Side-chain recognition at an antibody interface with PqqD

The target was PqqD from Acidianus, the peptide chaperone of pyrroloquinoline quinone biosynthesis, or possibly one domain of it: MSFFNIKNKVKLRKEKNGTVLFDIENEKVYVLNSTAEEIINKIKEGKSLEEIIKELKEEYQDPENKIEDDVRKFIDNLREAGILVDSK

The starting binder was an antibody Fv with these heavy and light variable domains: VH: EVQLVESGGGLVQPGGSLRLSCAASGFNFEIYAMHWVRQAPGKGLEWVASILSLFDRISYADSVKGRFTISADTSKNTAYLQMNSLRAEDTAVYYCARGTLLDLQKGDYGALDYWGQGTLVTVSS VL: DIQMTQSPSSLSASVGDRVTITCRASQSLKNNGVAWYQQKPGKAPKLLIYSASKLQSGVPSRFSGSRSGTDFTLTISSLQPEDFATYYCQQASSQLHVTFGQGTKVELK

Structure prediction before any mutation:
């Protein structure tokens, strides 16, 4: 089971052009699509990587079988950005 | 709709000062990086300075450090470029431009998606 | 600082030609943060391509971008009369620091 914590001082805000993630500590501003926002919200709910993938596969059609790879890549990007840290 | 309007250009003597303004509308000004980019007659584009108002982060090209100051008034959605100790090589059209937000899925740092029409600064005796 | 070396500095082409412009970064980039701009005389630059290969909204599909290592390429698959202009590449090392290539002028043969 792979669990993650979002680093302190990360905020989400709805803006006119989409949801924006504010990384206050690193002073960066990111735009999120709806899928990225949904993944982040599931992390905040305490869900594991495996639970997130399972729920998204139940919620959306995946004809190209890409959901798992897309989620794993996004998680890696969050780690590289310093937004996300592992937890047990 | 996104609009950027520069003003404040003109003729000035070497050693003089000038203040440019970039009035922005149609977007949440403070969360986008705002840039000044200049173009000398017959030459290419040269980045000058940037500001991200939300975090008070500022950056300058080496060619203007110590002489130019970028600032913003978020209540007026306006960025400024204060240009002091002007030199002949500062003669250019000065554009303001908006930087795109970062995209975590692409790992990409901003393009400049909207530009003003530019304002001409001429430094001449 | 990363230098962007653009080539060629100018080229002459005919309507219908395939045009390729290259921009080389002085060192490896961690991301695809390269953009391409078109500028016509007396006008501000216009964003064409961002993230090395993503087409900006409203830009014709004859424009494309690609990356190979430190080389970034803008391609116009079939040059049109309105495409005679100067083209610039741009990289960003951060949200607050950008560098432009020297430009490529595309002229009517």
């Amino acid at each position: 089971m792979s669990f993650f914590n979002i680093k302190n001082k990360v905020k989400l805000r709805k803006e006119k052009n989409g949801t924006v993630l504010f990384d206050i500590e690193n002073e960066k501003v990111y735009v999120l699509n709806s899928t990225a926002e949904e993944i982040i919200n599931k992390i905040k709910e305490g869900k594991s990587l495996e639970e997130i993938i399972k729920e998204l596969k139940e919620e959306y059609q995946d004809p190209e079988n890409k959901i798992e790879d897309d989620v794993r890549k996004f998680i890696d990007n969050l780690r590289e950005a310093g937004i996300l840290v592992d937890s047990k | 709709e996104v609009q950027l309007v520069e003003s404040g250009g003109g003729l000035v003597q070497p050693g003089g000062s000038l203040r440019l303004s970039c009035a922005a509308s149609g977007f949440n000004f403070e969360i986008y990086a705002m840039h000044w980019v200049r173009q000398a007659p017959g030459k290419g584009l040269e980045w000058v300075a940037s500001i991200l108002s939300l975090f008070d982060r500022i950056s300058y090209a080496d060619s203007v450090k110590g002489r130019f100051t970028i600032s913003a008034d978020t209540s007026k959605n306006t960025a400024y470029l204060q240009m002091n100790s002007l030199r002949a090589e500062d003669t250019a059209v000065y554009y303001c431009a908006r930087g795109t937000l970062l995209d975590l899925q692409k790992g990409d740092y901003g393009a400049l998606d909207y530009w003003g029409q530019g304002t001409l600064v001429t430094v001449s005796s | 600082d990363i230098q962007m070396t653009q080539s060629p500095s100018s080229l002459s082409a005919s309507v219908g030609d395939r045009v390729t412009i290259t921009c080389r970064a002085s060192q490896s980039l961690k991301n695809n943060g390269v953009a391409w701009y078109q500028q016509k005389p007396g006008k501000a630059p216009k964003l064409l391509i961002y993230s090395a290969s993503k087409l900006q909204s409203g830009v014709p599909s004859r424009f494309s971008g690609s990356r190979s290592g430190t080389d970034f390429t803008l391609t116009i698959s079939s040059l049109q009369p309105e495409d005679f202009a100067t083209y610039y590449c741009q990289q960003a090392s951060s949200q607050l620091h950008v560098t432009f290539g020297q430009g490529t002028k595309v002229e009517l043969k």

Residues are numbered sequentially along each chain, not by an antibody convention. Binder residues are always marked heavy or light, and unmarked residues belong to the target. All structures and effects described here were computed by prediction, not measured.

The site ran across the target's strands to a neighbouring helix. In the starting model, CDR-H1 met E15 and F22, while CDR-H2 covered F22, I24 and the stretch from E27 to V29. CDR-H3 made backbone hydrogen bonds with V29 and V31, then continued past Y30 toward N33, I83 and the helical residues F74 and N77. Each mutant was made from the best design so far, the incumbent, and compared with it.

1. The edit L to Y at heavy position 54, in CDR-H2, improved predicted binding. Both the leucine and the tyrosine rested against F22, so the gain did not come from a new partner. A broad aromatic ring may simply have suited the phenylalanine better than a branched aliphatic chain did. This mutant became the incumbent.

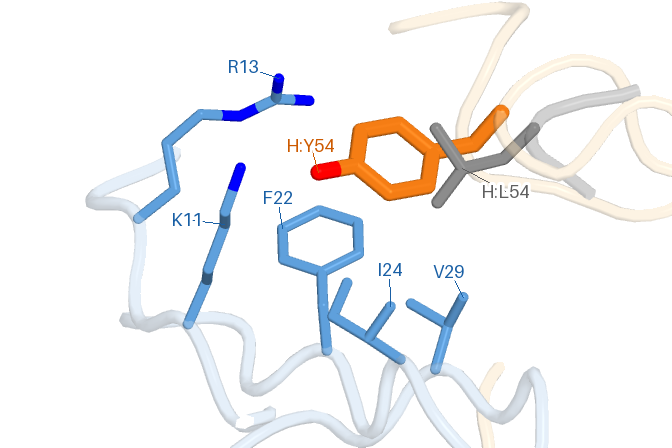
L to Y at heavy position 54 near F22, I24 and V29, with the old side chain gray, the new one orange and target residues blue. The close-ups each come from a single predicted structure, whose polar contacts are dashed; the text counts only contacts that most of the models share.

2. With F to Y at heavy position 55, predicted binding was essentially unchanged. The phenylalanine had lain against I24, E27, K28 and V29. The tyrosine kept most of this footprint, exchanging K28 for F22, and heavy L52 came into contact with V29. The site apparently had room for a hydroxyl but offered no reward for it, and the incumbent stayed.

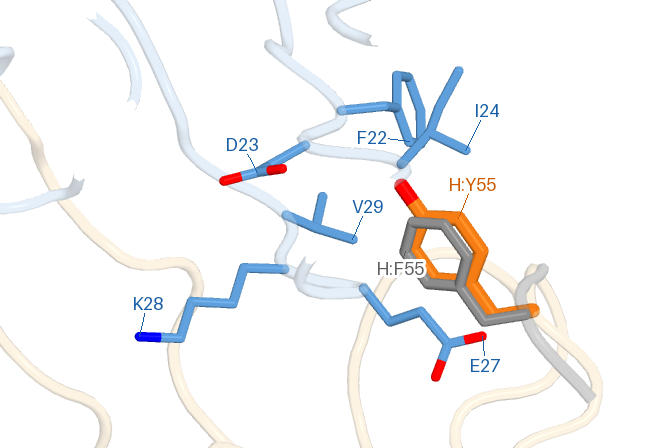
F to Y at heavy position 55, shown with F22, I24, E27, K28 and V29.

3. This mutant combined R to F at heavy position 57, L to F at heavy position 102, Y to H at heavy position 109 and Q to E at light position 95. It was a far poorer predicted binder. In the incumbent, heavy R57 formed a salt bridge with E27, heavy L102 lay against K28 and Y30, and heavy Y109 and light Q95 only grazed the area around K28. Phenylalanine could not have supplied that salt bridge, but the mutant had no reliable modelled pose, and no single edit could be blamed.

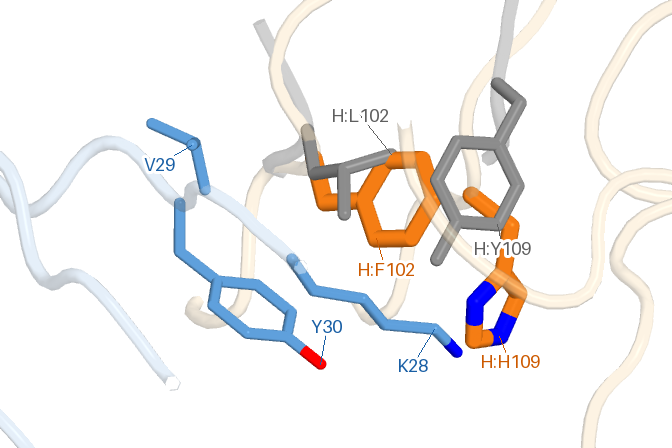
L to F at heavy position 102 and Y to H at heavy position 109, beside K28, V29 and Y30.

4. The calculation disfavored F to H at heavy position 55. Histidine held on to I24 but lost the contacts that phenylalanine had made with E27, K28 and V29, although heavy L52 reached V29. Since tyrosine had been tolerated, the likely shortcoming was that the smaller, more polar ring covered this patch less well.

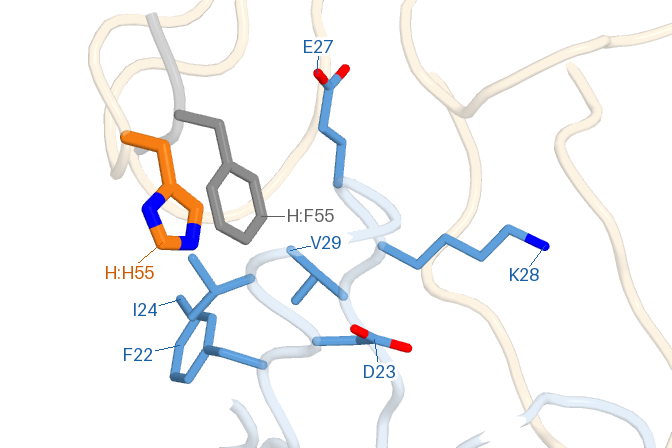
F to H at heavy position 55, with I24, E27, K28 and V29 nearby.

5. Changing L to G at heavy position 101, in CDR-H3, reduced predicted binding. The leucine had made a nonpolar contact with V31, which glycine scarcely reached, and a new contact between heavy L52 and V29 did not compensate. Removing the side chain probably left the valine less covered and may also have loosened the loop.

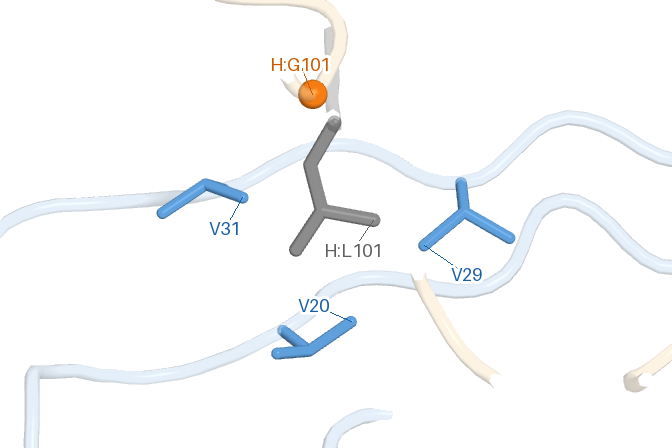
L to G at heavy position 101, facing V20, V29 and V31.

6. The edit D to Q at heavy position 103 made no appreciable difference to predicted binding. Aspartate had only brushed Y30, whereas the longer, neutral glutamine settled against V31. Neither the negative charge nor the added contact seemed to count for much, and the edit was not kept.

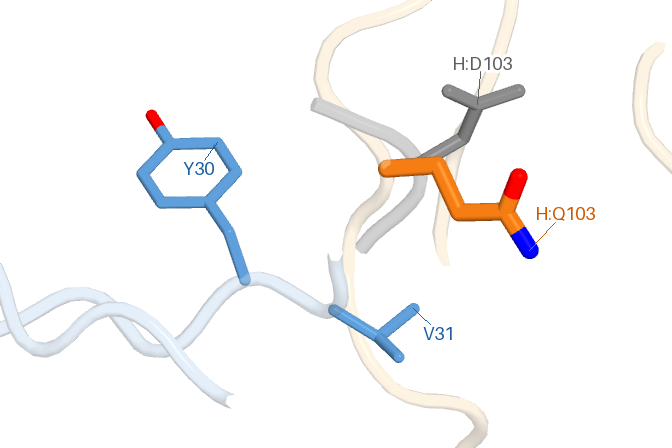
D to Q at heavy position 103, next to Y30 and V31.

7. Predicted binding was also about the same after L to M at heavy position 102. Methionine met K28 and Y30 as leucine had. The backbone hydrogen bond with V31 survived, while the one with V29 disappeared. This suggested that the bond to V29 was dispensable and that another nonpolar side chain of similar size could serve. The incumbent kept its leucine.

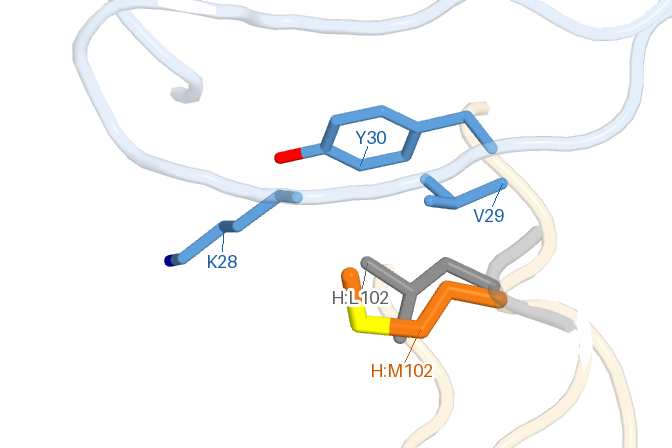
L to M at heavy position 102, alongside K28, V29 and Y30.

8. Four edits came together: N to Y at heavy position 28, L to M at heavy positions 101 and 104, and Q to I at light position 95. The calculation strongly disfavored them. They replaced heavy N28, which was hydrogen-bonded to E15; heavy L101, which covered V31; heavy L104, which sat among Y30, F74 and I83; and the peripheral light Q95. No dependable pose emerged, so the cause remained unknown. The result did not show which replacement, if any, would have been tolerated alone.

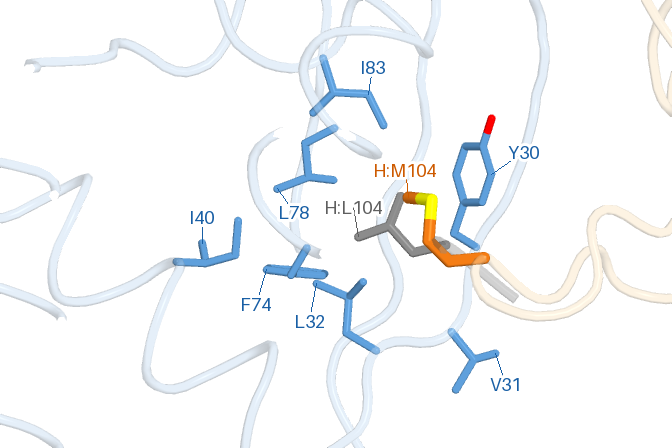
L to M at heavy position 104, amid Y30, L32, F74, L78 and I83.

9. The mutant with L to T at heavy position 101 was a poorer predicted binder. Threonine still touched V31, and contacts even appeared between heavy I31 and V29 and between heavy Q105 and A36. The contacts alone therefore did not explain the loss. Taken with the glycine result, it suggested that this position needed the nonpolar bulk of leucine, beyond mere proximity to the valine.

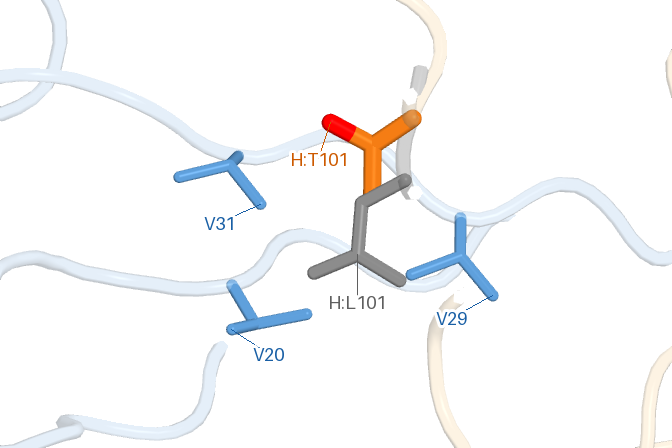
L to T at heavy position 101, opposite V20, V29 and V31.

10. Pairing I to F at heavy position 31 with Y to S at heavy position 54 reduced predicted binding. The isoleucine, in CDR-H1, had touched E15 and F22, and phenylalanine extended this to R13 and V20. Serine remained in contact with F22, and heavy L52 gained V29. A wider footprint thus gave no net benefit. Loss of the tyrosine ring was a plausible cause, though the two edits could not be separated.

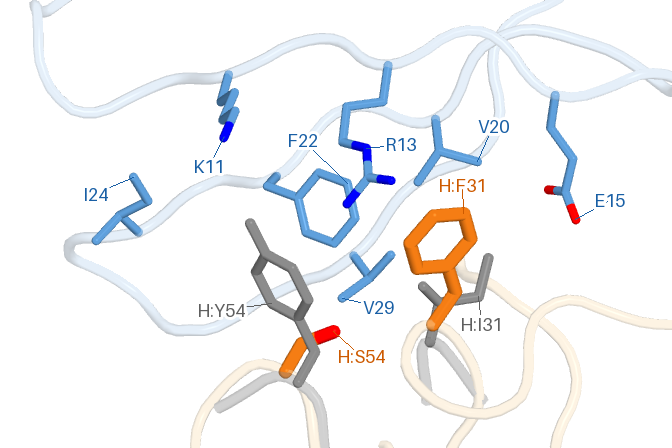
I to F at heavy position 31 and Y to S at heavy position 54, near R13, E15, V20 and F22.

11. The edits I to V at heavy position 31 and Y to L at heavy position 54 gave a poorer predicted binder. The shorter valine kept F22 but no longer reached E15, and leucine took the tyrosine's place against F22. The second edit reversed the gain of the first mutant and could have accounted for the decline, so the cost of valine itself was uncertain.

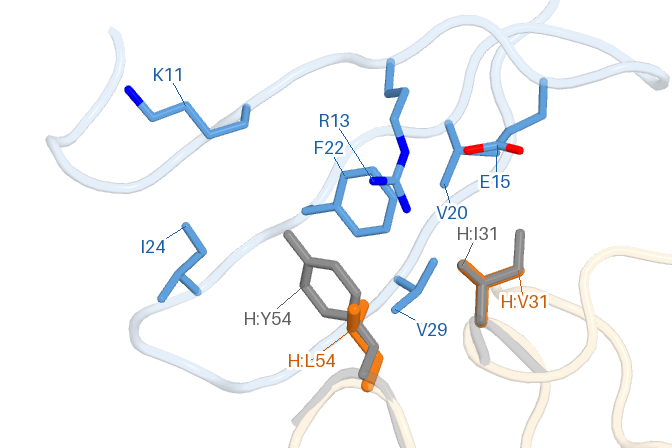
I to V at heavy position 31 and Y to L at heavy position 54, near E15, V20 and F22.

12. In the heavy chain, N to R at position 28, F to Y at position 55, L to Y at position 101 and L to W at position 104 together reduced predicted binding sharply. The mutant could not be placed on the target with confidence. The edit at heavy position 55 had been neutral alone, which cast suspicion on the others. Large rings may have crowded the places where the leucines met V31 and the Y30, F74 and I83 cluster, but the loss of heavy N28, the partner of E15, could also have mattered.

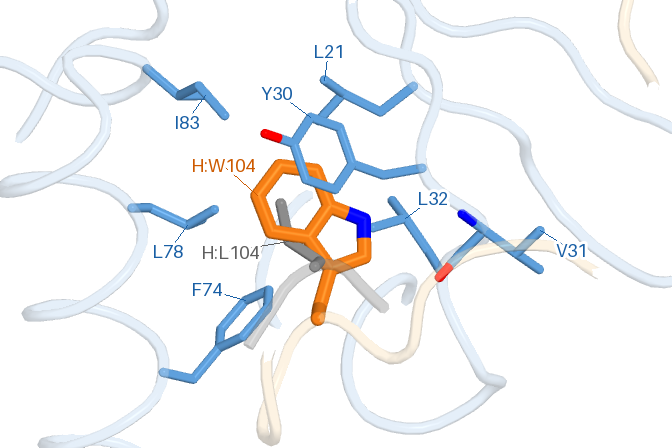
L to W at heavy position 104, surrounded by Y30, L32, F74, L78 and I83.

13. The combination of Q to F at heavy position 105 and K to R at light position 30 greatly improved predicted binding. Glutamine had touched F74 and hydrogen-bonded to N77 through its backbone. Phenylalanine spread across N33, T35, A36, D70 and F74, while light R30 just reached E80, where lysine had made no steady contact. Heavy L52 gained V29, heavy D103 gained V31 and heavy L104 gained N77; heavy L102 lost K28 and its backbone bond with V29. A nonpolar ring lying against A36 and F74 was the likelier source of the gain, although neither edit was tried alone. Both passed into the new incumbent.

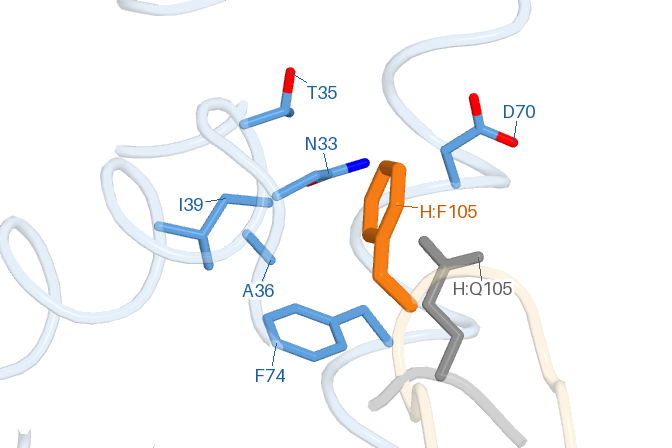
Q to F at heavy position 105 among N33, T35, A36, D70 and F74, with the old binder superimposed on the new pose.

14. The edit G to A at heavy position 110 was disfavored by the calculation. Neither residue made steady contact with the target, yet the interface shifted. Heavy D103 lost V31 and heavy F105 lost D70, while heavy I31, heavy L101 and heavy L102 picked up E15, V29 and K28, respectively. The effect was presumably indirect: glycine permits backbone angles and close approaches that alanine does not, and CDR-H3 may have depended on them.

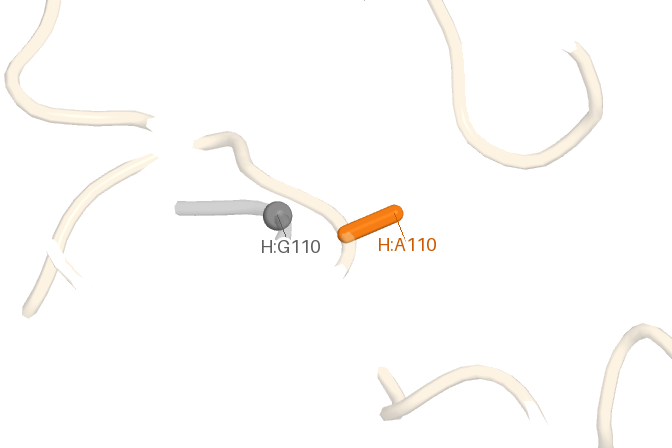
G to A at heavy position 110, with no target residue close enough to be drawn.

15. With F to Y at heavy position 55 and F to R at heavy position 105, the mutant was a much poorer predicted binder. The tyrosine left F22 but kept the rest of its patch and added hydrogen bonds to the backbone of D23 and K28. Arginine retained N33 and F74 and made a backbone hydrogen bond to N77, but gave up T35, A36 and D70. Heavy L104 also lost F74 and N77, amid smaller changes elsewhere. Because the tyrosine had been neutral in an earlier incumbent, the result pointed to heavy position 105, where a flexible, charged chain seemed a poor substitute for the ring.

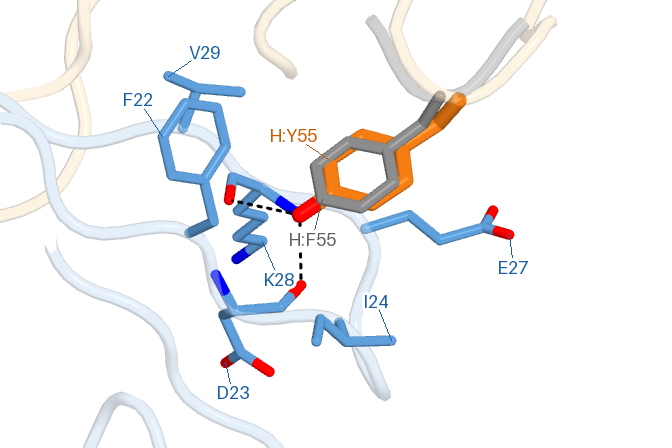
F to Y at heavy position 55, shown with D23, I24, E27, K28 and V29.

16. Predicted binding fell steeply with N to A at heavy position 28 and Y to D at heavy position 54. Alanine could not make the hydrogen bond to E15, and aspartate replaced the contact with F22 by a negative charge close to that same glutamate. The pose shifted: heavy E30 lost its salt bridge with R13, heavy I31 left F22 and heavy F55 left I24. New contacts, including a hydrogen bond from heavy Y109 to E80, did not make up the difference. Charge repulsion and the lost interactions may all have contributed.

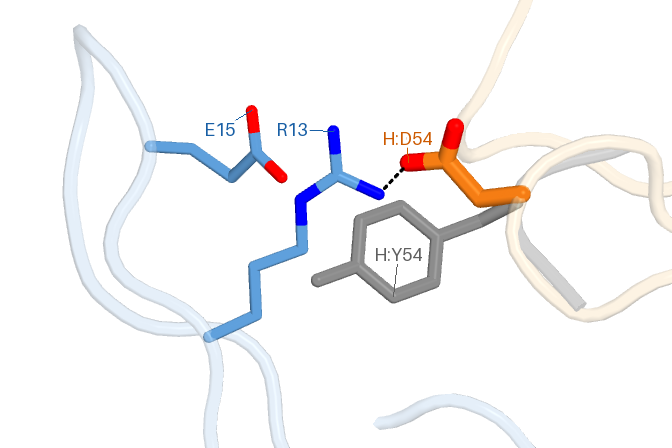
Y to D at heavy position 54 near R13 and E15, with the old binder superimposed on the new pose.

17. This mutant carried L to P at heavy position 102, L to F at heavy position 112, S to V at light position 93 and V to L at light position 98. It was a better predicted binder. Of the edited residues only the proline made steady target contact, preserving both the contact with Y30 and the backbone hydrogen bond with V31. Heavy L101 gained V29. Heavy L104 moved away from F74, N77 and L78 to meet L32 and form its own backbone bond with V31. Proline may have stiffened the loop in a shape suited to the strand, or the other edits may have adjusted the packing behind it. Credit could not be assigned, and all four were carried forward.

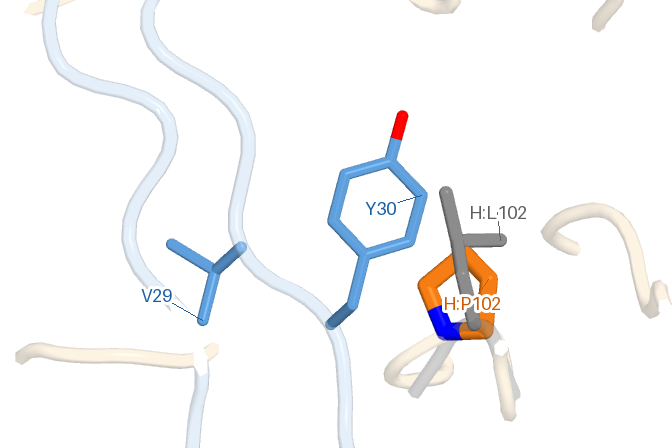
L to P at heavy position 102, beside V29 and Y30.

18. The calculation strongly disfavored F to R at heavy position 55. The phenylalanine had spanned F22, I24, E27, K28 and V29, and with arginine no trustworthy pose was found. Despite the nearby E27, this patch appeared to need a broad, largely nonpolar ring, in keeping with the neutral result for tyrosine and the loss with histidine.

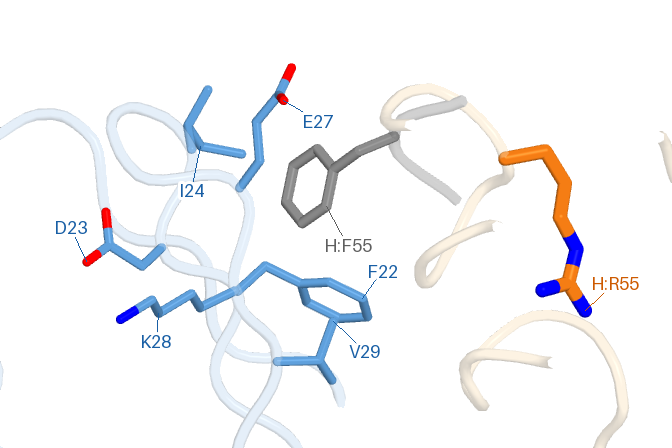
F to R at heavy position 55 near F22, I24, E27, K28 and V29, with the mutant superimposed on the earlier design's pose.

The best design overall was mutant 17, a far better predicted binder than the starting Fv, with a confidently modelled interface. It had accumulated heavy Y54, heavy P102, heavy F105 and heavy F112, together with light R30, light V93 and light L98.

Its sequences were: VH: EVQLVESGGGLVQPGGSLRLSCAASGFNFEIYAMHWVRQAPGKGLEWVASILSYFDRISYADSVKGRFTISADTSKNTAYLQMNSLRAEDTAVYYCARGTLPDLFKGDYGAFDYWGQGTLVTVSS VL: DIQMTQSPSSLSASVGDRVTITCRASQSLRNNGVAWYQQKPGKAPKLLIYSASKLQSGVPSRFSGSRSGTDFTLTISSLQPEDFATYYCQQAVSQLHLTFGQGTKVELK

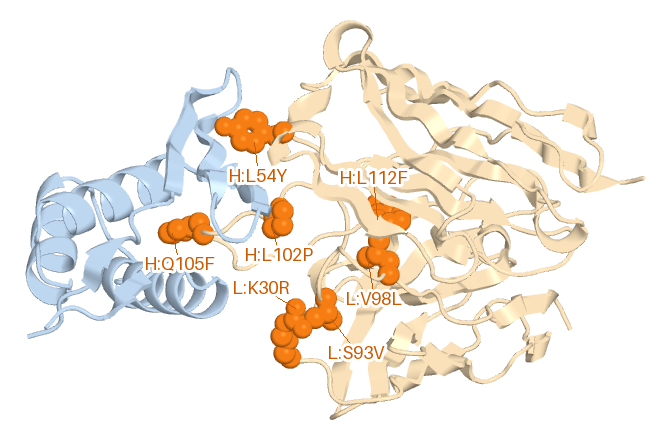
The whole final complex, with the target pale blue, the binder pale orange and the side chains that differ from the start as orange spheres.

The predictions favored an interface carried by the heavy chain, with aromatic residues at both ends. On the strands, tyrosine at heavy position 54 met F22, and phenylalanine at heavy position 55, where tyrosine was also tolerated, covered the patch around I24 and V29. Toward the helices, the largest computed gain came with phenylalanine at heavy position 105, against A36 and F74. Between these ends, the calculation preferred leucine to glycine or threonine at heavy position 101. It accepted leucine, methionine or proline at heavy position 102, each keeping the backbone bond with V31, and seemed indifferent between aspartate and glutamine at heavy position 103. Glycine was favored at heavy position 110, although it made no steady target contact.

The best model also retained heavy I31 against V20 and F22, and heavy L104 among Y30, L32 and I83. Around these lay polar links from heavy N28 to E15, heavy E30 to R13, heavy R57 to the backbone of E27 and heavy Y109 to E80, none of which was tested in isolation. The predictions argued against histidine or arginine at heavy position 55 and, less directly, against arginine at heavy position 105, an acid near E15 at heavy position 54, and replacing several well-seated interface residues at once. Extra contacts alone did not reliably improve predicted binding; the favored designs covered the target's nonpolar patches while keeping CDR-H3 paired with its strand.